Lecture notes: a nanobody against a CsgH-like domain

The target is a CsgH-like domain-containing protein from Devosiaceae, and the sequence below may be only one domain of it. The surface covered by the binder is built mostly from neighbouring strands. Its middle is greasy, with valines and a histidine, and around that lie charged residues of both signs. A binder here has to satisfy a water-shy patch and a charged rim at once.

Target sequence: MNCDIVKVETPSSIELVGKVSSSEPAEGSYHFVIEKQGPSGRSDITQSGDFLIGAGDGEEEVGRVTLDMDPSAFYVAHLVIEWNGGEIDCRYDSRN

The binder is a nanobody, a single antibody domain that grips mainly with three loops, CDR1, CDR2 and CDR3. Residues are numbered straight along each chain as shown.

Starting nanobody: EVQLVESGGGLVQAGGSLRLSCVASGIIIDDTRLAWYRQPPGNERDWVATIVLSLKLYADSVKGRFTVSRDNAKNTLYLQMNSLEPEDTATYYCWDSTRKIWGQGTLVTVSS

Folding the sequences together gives this model.
Amino acid sequence: MNCDIVKVETPSSIELVGKVSSSEPAEGSYHFVIEKQGPSGRSDITQSGDFLIGAGDGEEEVGRVTLDMDPSAFYVAHLVIEWNGGEIDCRYDSRN
Amino acid sequence: EVQLVESGGGLVQAGGSLRLSCVASGIIIDDTRLAWYRQPPGNERDWVATIVLSLKLYADSVKGRFTVSRDNAKNTLYLQMNSLEPEDTATYYCWDSTRKIWGQGTLVTVSS
Repeated sequence: MNCDIVKVETPSSIELVGKVSSSEPAEGSYHFVIEKQGPSGRSDITQSGDFLIGAGDGEEEVGRVTLDMDPSAFYVAHLVIEWNGGEIDCRYDSRN
Repeated sequence: EVQLVESGGGLVQAGGSLRLSCVASGIIIDDTRLAWYRQPPGNERDWVATIVLSLKLYADSVKGRFTVSRDNAKNTLYLQMNSLEPEDTATYYCWDSTRKIWGQGTLVTVSS
């Protein structure tokens, strides 16, 4: 079981896309949490749900968030994946 | 060096309350995925609660009775335990899943 958070950037927007993959058939739950941190405080978005992956070629998009183009802020995100065999966590930080 | 130190355990009557603390040093916990686990006597460690950013998750056995929280200024993770039952008797550990670090544990004993 693997996860990833991918930044997708266009001239007018930035998105964070959560992904889960497995070489074996798998199902479980995901929690995608993104926090904007800036001078005026912090705010966040949570997306949650279930996923199902078929064998051998399975990668599932499990969340997609469009970020504000705010030069005074940065974003930290976590994608938490839970399944019968355990849990994993992927982290994204816009400053890196 | 990264360390997690639990405190706040003790003996309490069934129906009572305790608040556990986990003080972190060597890391900043405000964006770290942290969890509480417990190990009942003679058993394996069981997951209790997780906090990451604003997300809070709980095991079904504690939902509605336990609340996880953190204080970023004190770099401390908390577990508020209400309506305690004898089955909650365990050593409670905090866990940093990013760094794979356990605390030393704090014992909670709930008498009937």

In the starting model, CDR2 laid Leu53 over the target's Val33, Glu35, Val76 and His78, while Leu55 and Leu57 reached His31. In CDR1, Arg33 paired with the target's Glu87 and Asp31 paired with Arg91. Every structure and every binding verdict in these notes was computed by structure prediction, not measured.

Each step made one or more swaps in the working design, the best one so far. A variant replaced the working design only if it was predicted to bind better; otherwise its swaps were dropped.

The first step combined Leu53 to Gln, Ser54 to Thr and Thr98 to Val. Leu53 covered the greasy patch, Ser54 hydrogen-bonded to the target's Asp44, and Thr98, in CDR3, lightly touched Asp89. The triple variant showed poorer predicted binding, and the working design stayed. The model gave no reliable placement for the new residues. One likely factor is that glutamine is polar where leucine had met valines, but the three swaps cannot be separated.

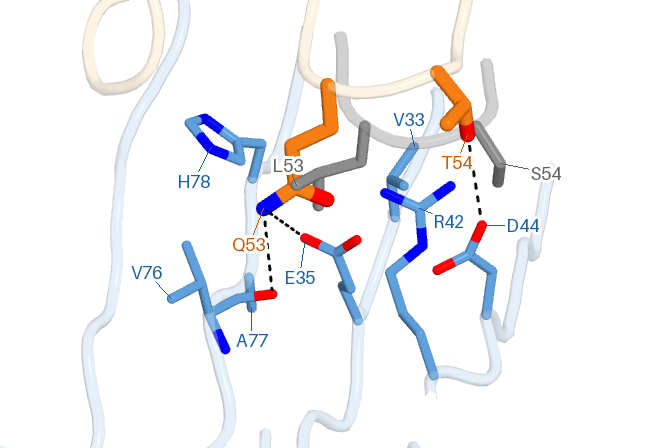
Leu53 to Gln and Ser54 to Thr in the binder, old side chains gray and new ones orange, with target residues including Val33, Asp44, Val76 and His78 in blue. Each close-up shows one of several predicted models, with close polar atoms joined by dashes; a bond that most other predictions lack is treated as absent in the text.

The next step took Arg33 to Lys, Leu53 to Lys and Ser54 to Leu. Arg33 formed a salt bridge with the target's Glu87 and lay against Val80 and Asp89; Leu53 and Ser54 held the contacts just described. Together these swaps were expected to lower affinity for the target, so none was kept. No trustworthy contacts could be read for the variant. A charged lysine among the valines is a plausible cost, though the blame may be shared.

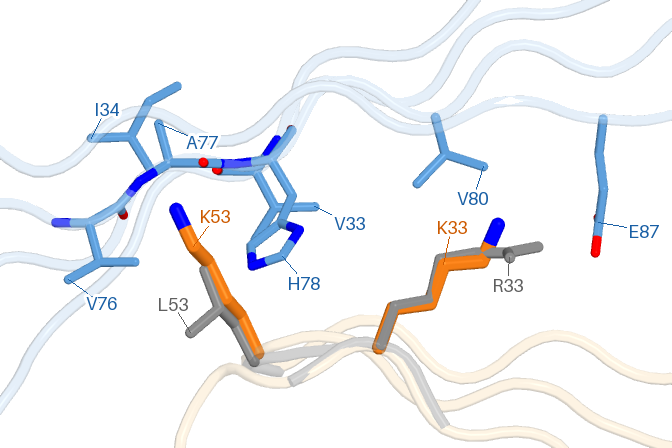
Arg33 to Lys and Leu53 to Lys, laid onto the earlier design's pose, near the target's Val33, Val76, His78 and Glu87.

Arg33 to Gln then came alone, at the CDR1 position that paired with Glu87. So here's the deal with the Arg33 to Gln variant: it was predicted to bind the target worse. Arg33 stayed. The interface was not modelled clearly enough to list new contacts, but glutamine carries no charge, so it could not replace the salt bridge to Glu87.

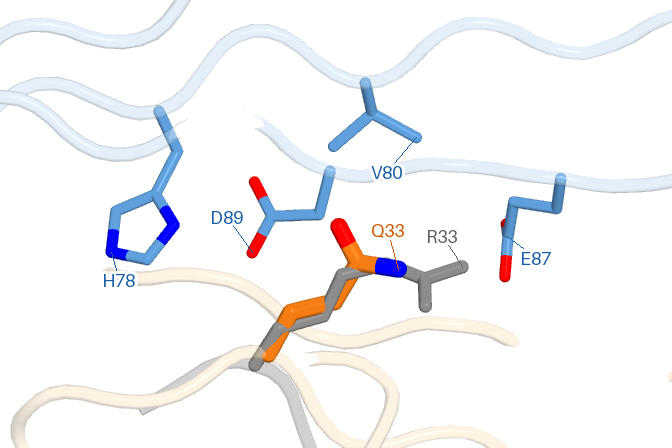
Arg33 to Gln, near the target's His78, Val80, Glu87 and Asp89.

Four swaps followed: Asp30 to Asn, Arg33 to Tyr, Leu55 to Asn and Leu57 to Phe. Asp30 only grazed the target's Arg42, Arg33 held Glu87, Leu55 rested on His31 and Val33, and Leu57 rested on His31. Introduce the four together and what you get is a predicted decline in binding. The working design was unchanged. The new side chains had no dependable positions. Tyrosine, being neutral, would give up the charge pairing with Glu87, which may be part of the story.

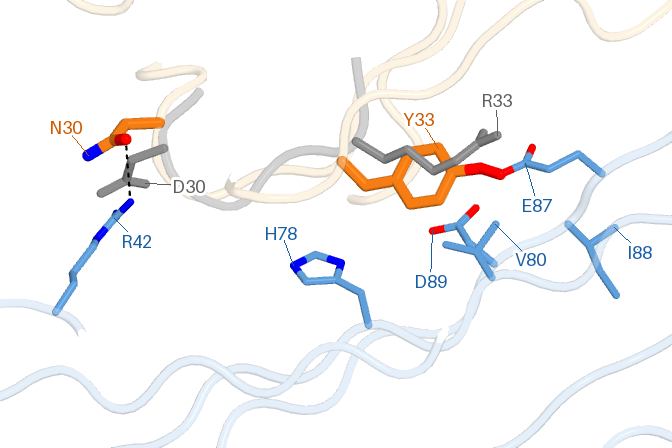
Arg33 to Tyr and Asp30 to Asn, near the target's Arg42, Val80, Glu87 and Asp89.

Next came Asp30 to His, Asp31 to Asn and Ser97 to Leu. Asp31 touched Val76, paired with Arg91, and bonded through its backbone to His78, but it also sat near the like-charged Asp93. Asp30 and Ser97 made only slight contact, with Arg42 and Asp89. With these three engineered in, the target was predicted to find the binder a looser partner, and they were dropped. The model left the new contacts unresolved. Leucine cannot offer Asp89 a polar side chain, one possible reason among several.

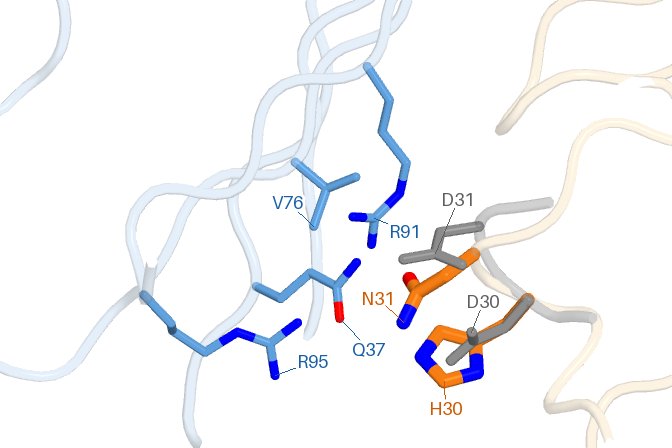
Asp31 to Asn and Asp30 to His, laid onto the earlier design's pose, near the target's Gln37, Val76, Arg91 and Arg95.

Leu53 to Val was a single swap in CDR2, at the residue covering Val33, Glu35, Val76 and His78. It was expected to weaken binding, and Leu53 stayed. No firm pose emerged. Valine is greasy too, but smaller, so it probably covered less of the patch.

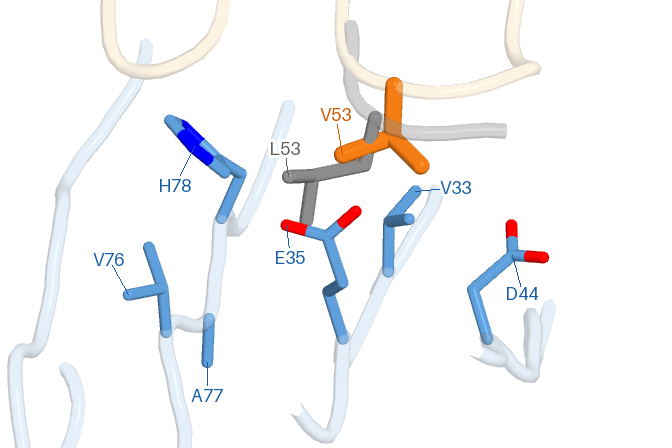
Leu53 to Val, near the target's Val33, Glu35, Val76 and His78.

Asp31 to Gly, also alone, removed the side chain that touched Val76 and paired with Arg91. The variant showed essentially unchanged predicted binding, and the working design kept Asp31. The backbone hydrogen bond to His78 survived, while the side chain's contacts went. Perhaps the attraction to Arg91 had been roughly offset by repulsion from Asp93.

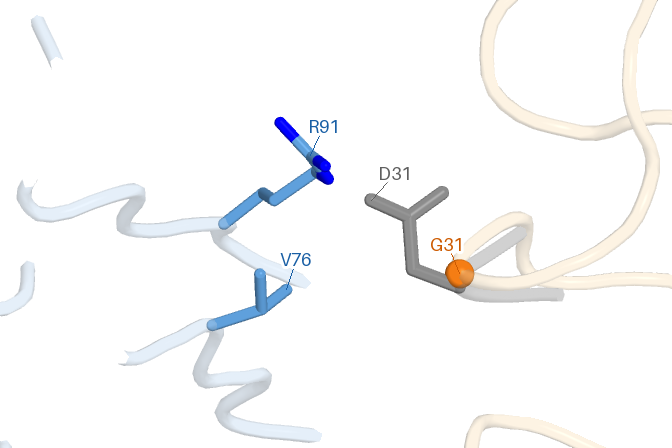
Asp31 to Gly, near the target's Val76 and Arg91.

Leu53 to Phe returned to the greasy patch, where leucine touched Val33, Glu35, Val76 and His78. This swap in the binder was expected to raise affinity for the target, so Phe53 was carried forward. Phe53 kept all four contacts and added Asp44. Elsewhere, Asp31 gained a salt bridge with Arg95, and Trp47 came to rest on Glu87. The likely reason is size: phenylalanine offers a larger greasy surface than leucine.

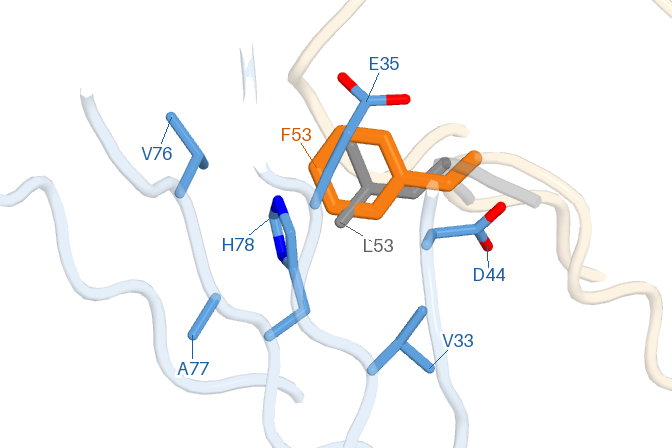
Leu53 to Phe, near the target's Val33, Glu35, Asp44, Val76 and His78.

Leu57 to Gly came next, at the CDR2 residue resting on the target's His31. So here's the deal with the Leu57 to Gly variant: it was predicted to bind the target far worse. Leu57 stayed. The new arrangement could not be read with confidence. Losing one contact hardly seems enough to explain so large a drop; glycine also makes a loop more flexible, which may have mattered.

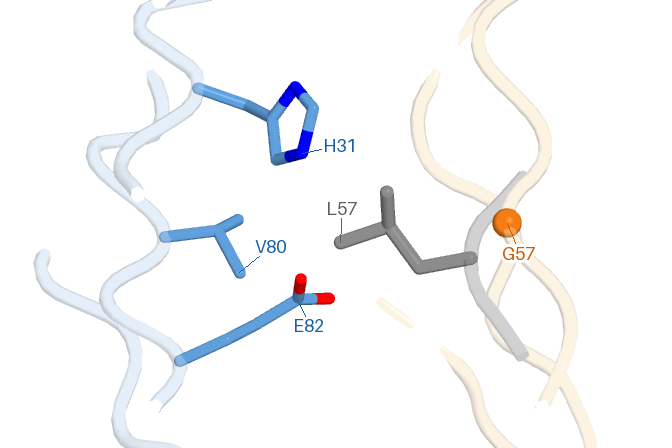
Leu57 to Gly, near the target's His31, Val80 and Glu82.

Phe53 to Arg was another single swap, at the residue now covering Val33, Glu35, Asp44, Val76 and His78. Introduce it and what you get is a large predicted decline in binding. Phe53 was retained. The variant had no well-defined pose. Glu35 and Asp44 might seem inviting to an arginine, but placing its charge against the valines was probably costly.

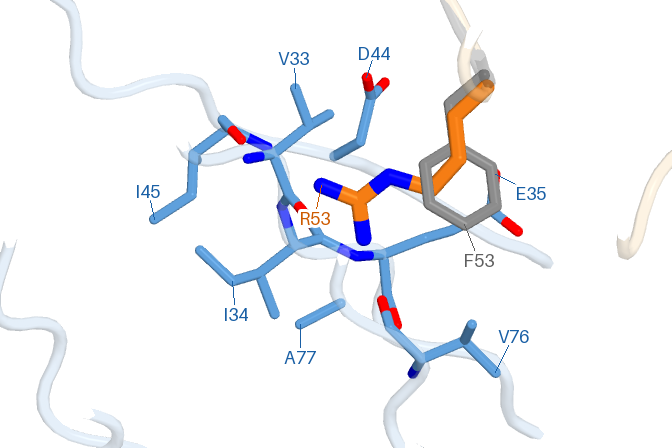
Phe53 to Arg, laid onto the earlier design's pose, near the target's Val33, Glu35, Asp44 and Val76.

Asp30 to Glu, Ser54 to Asp and Ser97 to Tyr were then combined. By now Asp30 formed a salt bridge with the target's Arg42, Ser54 hydrogen-bonded to Asp44, and Ser97 hydrogen-bonded to Asp89. With all three engineered in, the target was predicted to find the binder a much looser partner. None was kept. The new contacts remained uncertain. Asp54 would put a negative charge near the target's own Asp44, a likely source of repulsion, though the swaps were not tested apart.

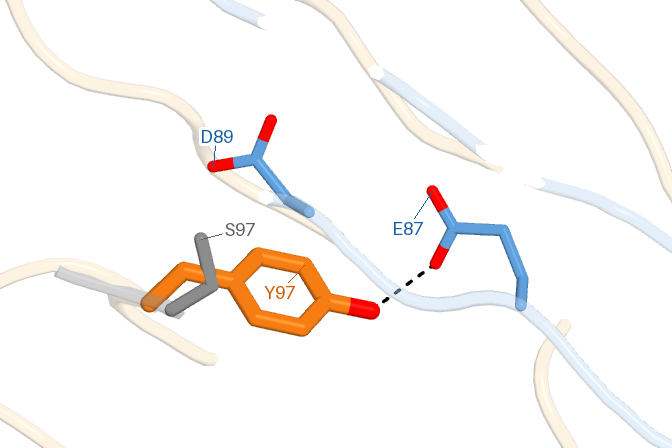
Ser97 to Tyr, near the target's Glu87 and Asp89.

The following step changed Asp31 to Thr, Thr32 to Ser, Arg33 to His and Arg99 to Asn. Asp31 paired with Arg91 and Arg95 but lay near Asp93; Arg33 paired with Glu87; Thr32 barely met His78; and Arg99 had no steady contact. The four swaps together were expected to improve binding by a large margin, and all were carried forward. Thr31 still touched Val76 and hydrogen-bonded to Arg91, and His33 hydrogen-bonded to Glu87. Removing the negative charge near Asp93 may have helped, but no single swap can claim the gain.

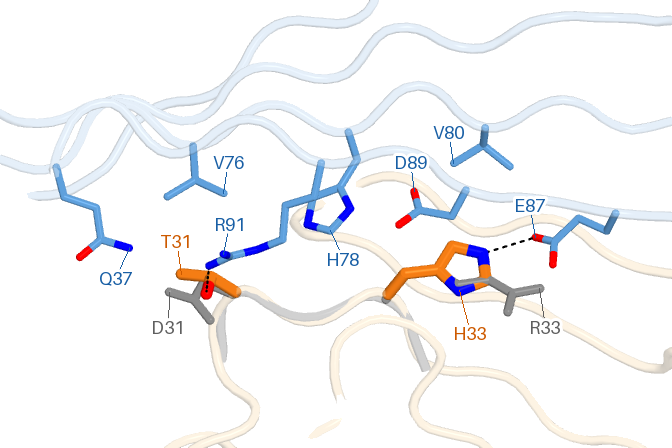
Asp31 to Thr and Arg33 to His, near the target's Val76, His78, Glu87, Asp89 and Arg91.

Next, Thr31 to Asp, Ser32 to Thr, His33 to Arg and Phe53 to Leu restored four starting residues, leaving Asn99 in place. Thr31 bonded to Arg91, His33 to Glu87, and Phe53 covered the greasy patch, while Ser32 did little. The fourfold variant showed far poorer predicted binding and was dropped. Its contacts could not be assigned. Leu53 offers less greasy surface than Phe53, and that may account for part of the loss.

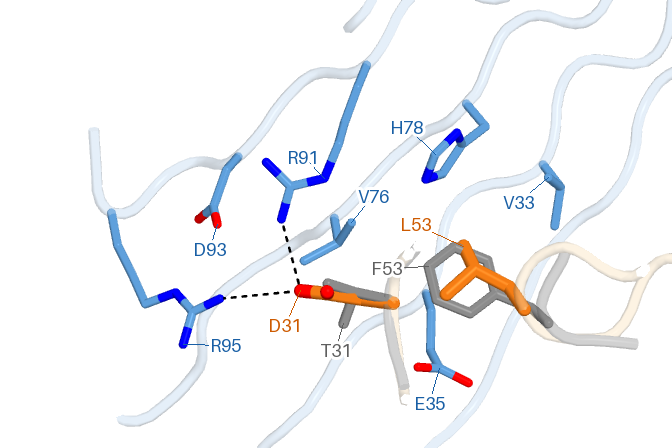
Phe53 to Leu and Thr31 to Asp, near the target's Val33, Val76, His78, Arg91 and Asp93.

Asp30 to Ser, His33 to Arg and Leu57 to Lys came together next. Asp30 held Arg42 by a salt bridge, His33 hydrogen-bonded to Glu87, and Leu57 touched His31. In the binder, this set was expected to lower affinity for the target, and the working design stood. Here the contacts were readable: Arg33 paired with Glu87 and Lys57 with Glu82, but Ser30 only brushed Gln37. Uncharged serine could not keep the salt bridge to Arg42, a plausible weakness.

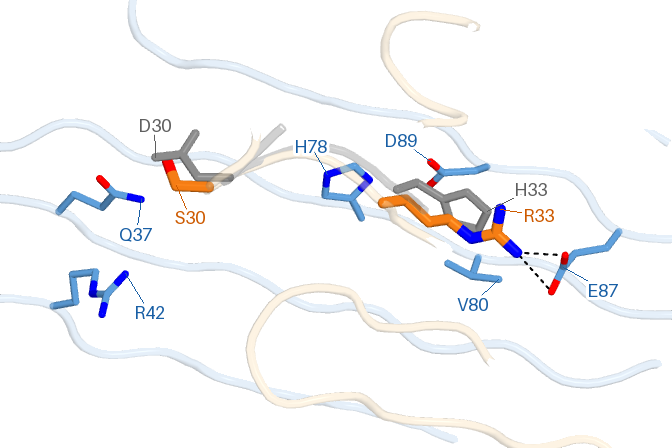
His33 to Arg and Asp30 to Ser, near the target's Gln37, Arg42, Glu87 and Asp89.

The next step again had His33 to Arg and Leu57 to Lys, now with Lys56 to Ile and Asp30 untouched. His33 and Leu57 began with the same contacts as before, and Lys56 had no steady one. So here's the deal with this variant: it was predicted to bind the target better. All three swaps were carried forward. Arg33 formed its salt bridge with Glu87 and also lay against His78, Val80 and Asp89; Ile56 and Lys57 made no steady contact. Arginine's charge and reach are a reasonable explanation, but the swaps were not separated.

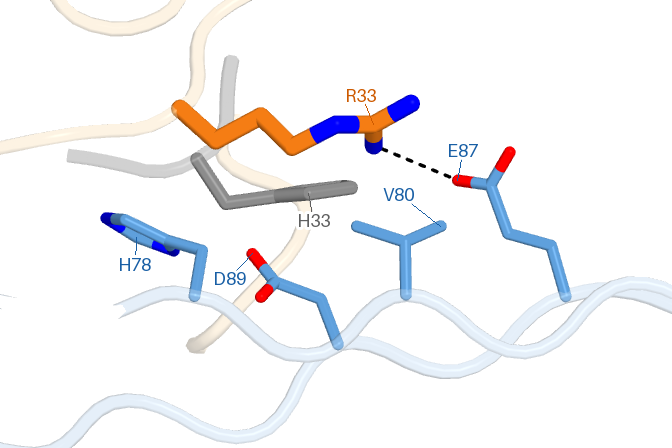
His33 to Arg, near the target's His78, Val80, Glu87 and Asp89.

Phe53 to Gly was made alone, at the aromatic residue now touching Val33, Ile34, Glu35, Val76 and His78. Introduce it and what you get is a predicted decline in binding, again a large one. Phe53 stayed. The model did not settle on new contacts. Glycine has no side chain to cover the greasy patch, which is probably the main loss.

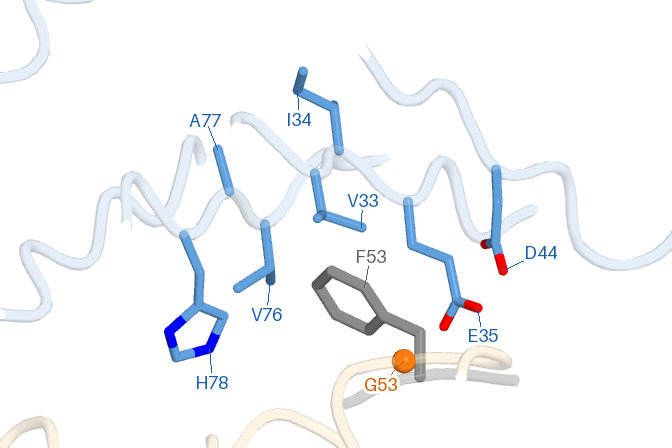
Phe53 to Gly, laid onto the earlier design's pose, near the target's Val33, Ile34, Val76 and His78.

Then came Thr31 to Asp, Ser54 to Gly, Lys57 to Leu and Asn99 to Arg. Thr31 touched Val76 and hydrogen-bonded to Arg91, Ser54 hydrogen-bonded to Asp44, and the other two had no steady contact. With these four engineered in, the target was predicted to find the binder a far looser partner, so they were discarded. No new contact could be trusted. Glycine cannot supply the serine side chain's hydrogen bond to Asp44, one possible factor in a mixed result.

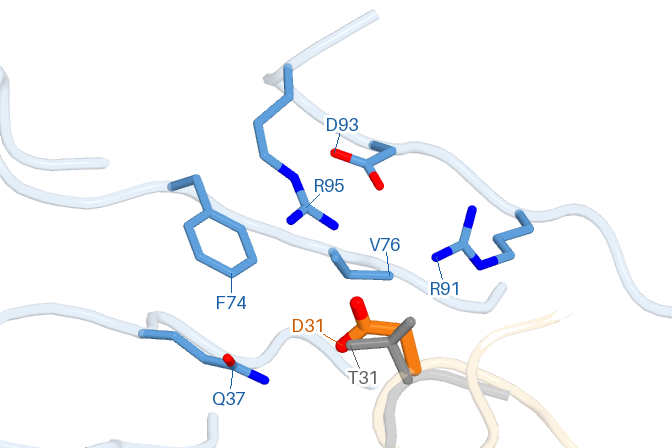
Thr31 to Asp, laid onto the earlier design's pose, near the target's Val76, Arg91, Asp93 and Arg95.

Phe53 to Tyr, Leu55 to Phe, Lys57 to Tyr and Ser97 to Lys formed the next set. Phe53 covered the greasy patch, Leu55 touched Val33, Lys57 touched nothing steadily, and Ser97 hydrogen-bonded to Asp89. Together they were expected to weaken binding severely, and the working design held. The binding pose was left unclear. Three bulkier rings in one loop may have been hard to fit, but the contacts do not show which swap did the harm.

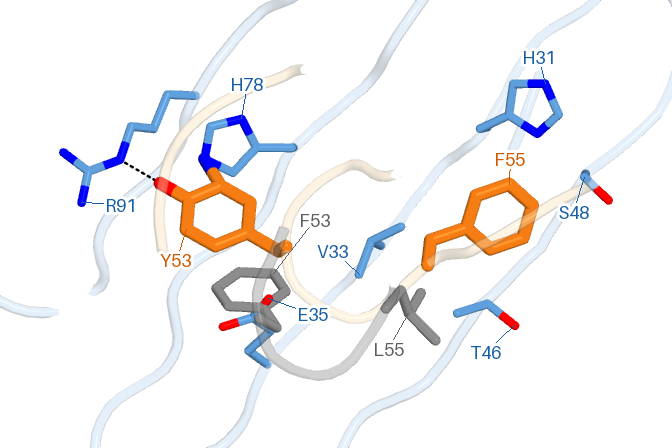
Phe53 to Tyr and Leu55 to Phe, near the target's His31, Val33, Glu35, Thr46 and His78.

Asp30 to Ser, Ser32 to His and Phe53 to His followed. Asp30 paired with Arg42 and hydrogen-bonded to Gln37, though it also sat near the like-charged Glu35. Ser32 barely met His78, and Phe53 covered the valines. The triple variant showed far poorer predicted binding, and its swaps were dropped. Again there was no reliable interface to inspect. Histidine is aromatic but more polar than phenylalanine, so it probably suited the greasy patch less well; losing Asp30's charge may have added to the cost.

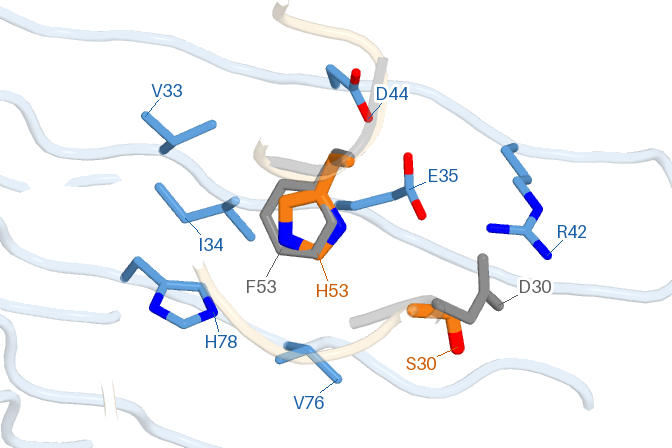
Phe53 to His and Asp30 to Ser, laid onto the earlier design's pose, near the target's Val33, Glu35, Arg42, Val76 and His78.

The best design overall was therefore the one that already contained Phe53, Thr31, Ser32, Asn99, Arg33, Ile56 and Lys57. It was predicted to bind far better than the starting nanobody. Arg33 was also the starting residue, so six positions differ in the end.

Best design overall: EVQLVESGGGLVQAGGSLRLSCVASGIIIDTSRLAWYRQPPGNERDWVATIVFSLIKYADSVKGRFTVSRDNAKNTLYLQMNSLEPEDTATYYCWDSTNKIWGQGTLVTVSS

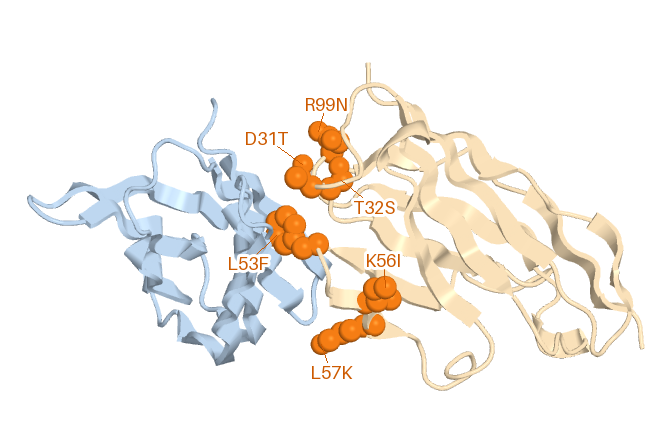
The whole complex, target pale blue and binder pale orange, with the side chains that differ from the start shown as orange spheres.

What does this target want from a binder? The clearest lesson is at position 53, over Val33, Val76 and His78. The predictions favor a large, greasy, aromatic side chain, namely phenylalanine. Tested alone, valine fell short of leucine, and arginine and glycine fell far short of phenylalanine. Glutamine, lysine, tyrosine and histidine also appeared in losing sets, but always with other swaps.

At position 33, facing Glu87, the predictions favor a side chain that can answer a negative charge. Arginine is the best supported. Glutamine alone was worse, while histidine belonged to one improved set before arginine replaced it in another. At position 31, threonine is favored near Arg91 and Asp93, with some doubt because it never came alone; glycine alone matched the original aspartate.

Around the rim, the safest reading is to keep what works: Asp30 for Arg42, Ser54 for Asp44, and Ser97 for Asp89. Every set that altered one of them did worse, though none was changed alone. Leu55, against Val33, deserves the same caution. At position 57, avoid glycine; leucine and lysine both appeared in good designs. Positions 56 and 99 made no steady contact, so their part in the gains remains unknown. In short, the predictions favor a broad greasy ring at the centre, a positive charge facing Glu87, and small polar or negative side chains kept in place around them.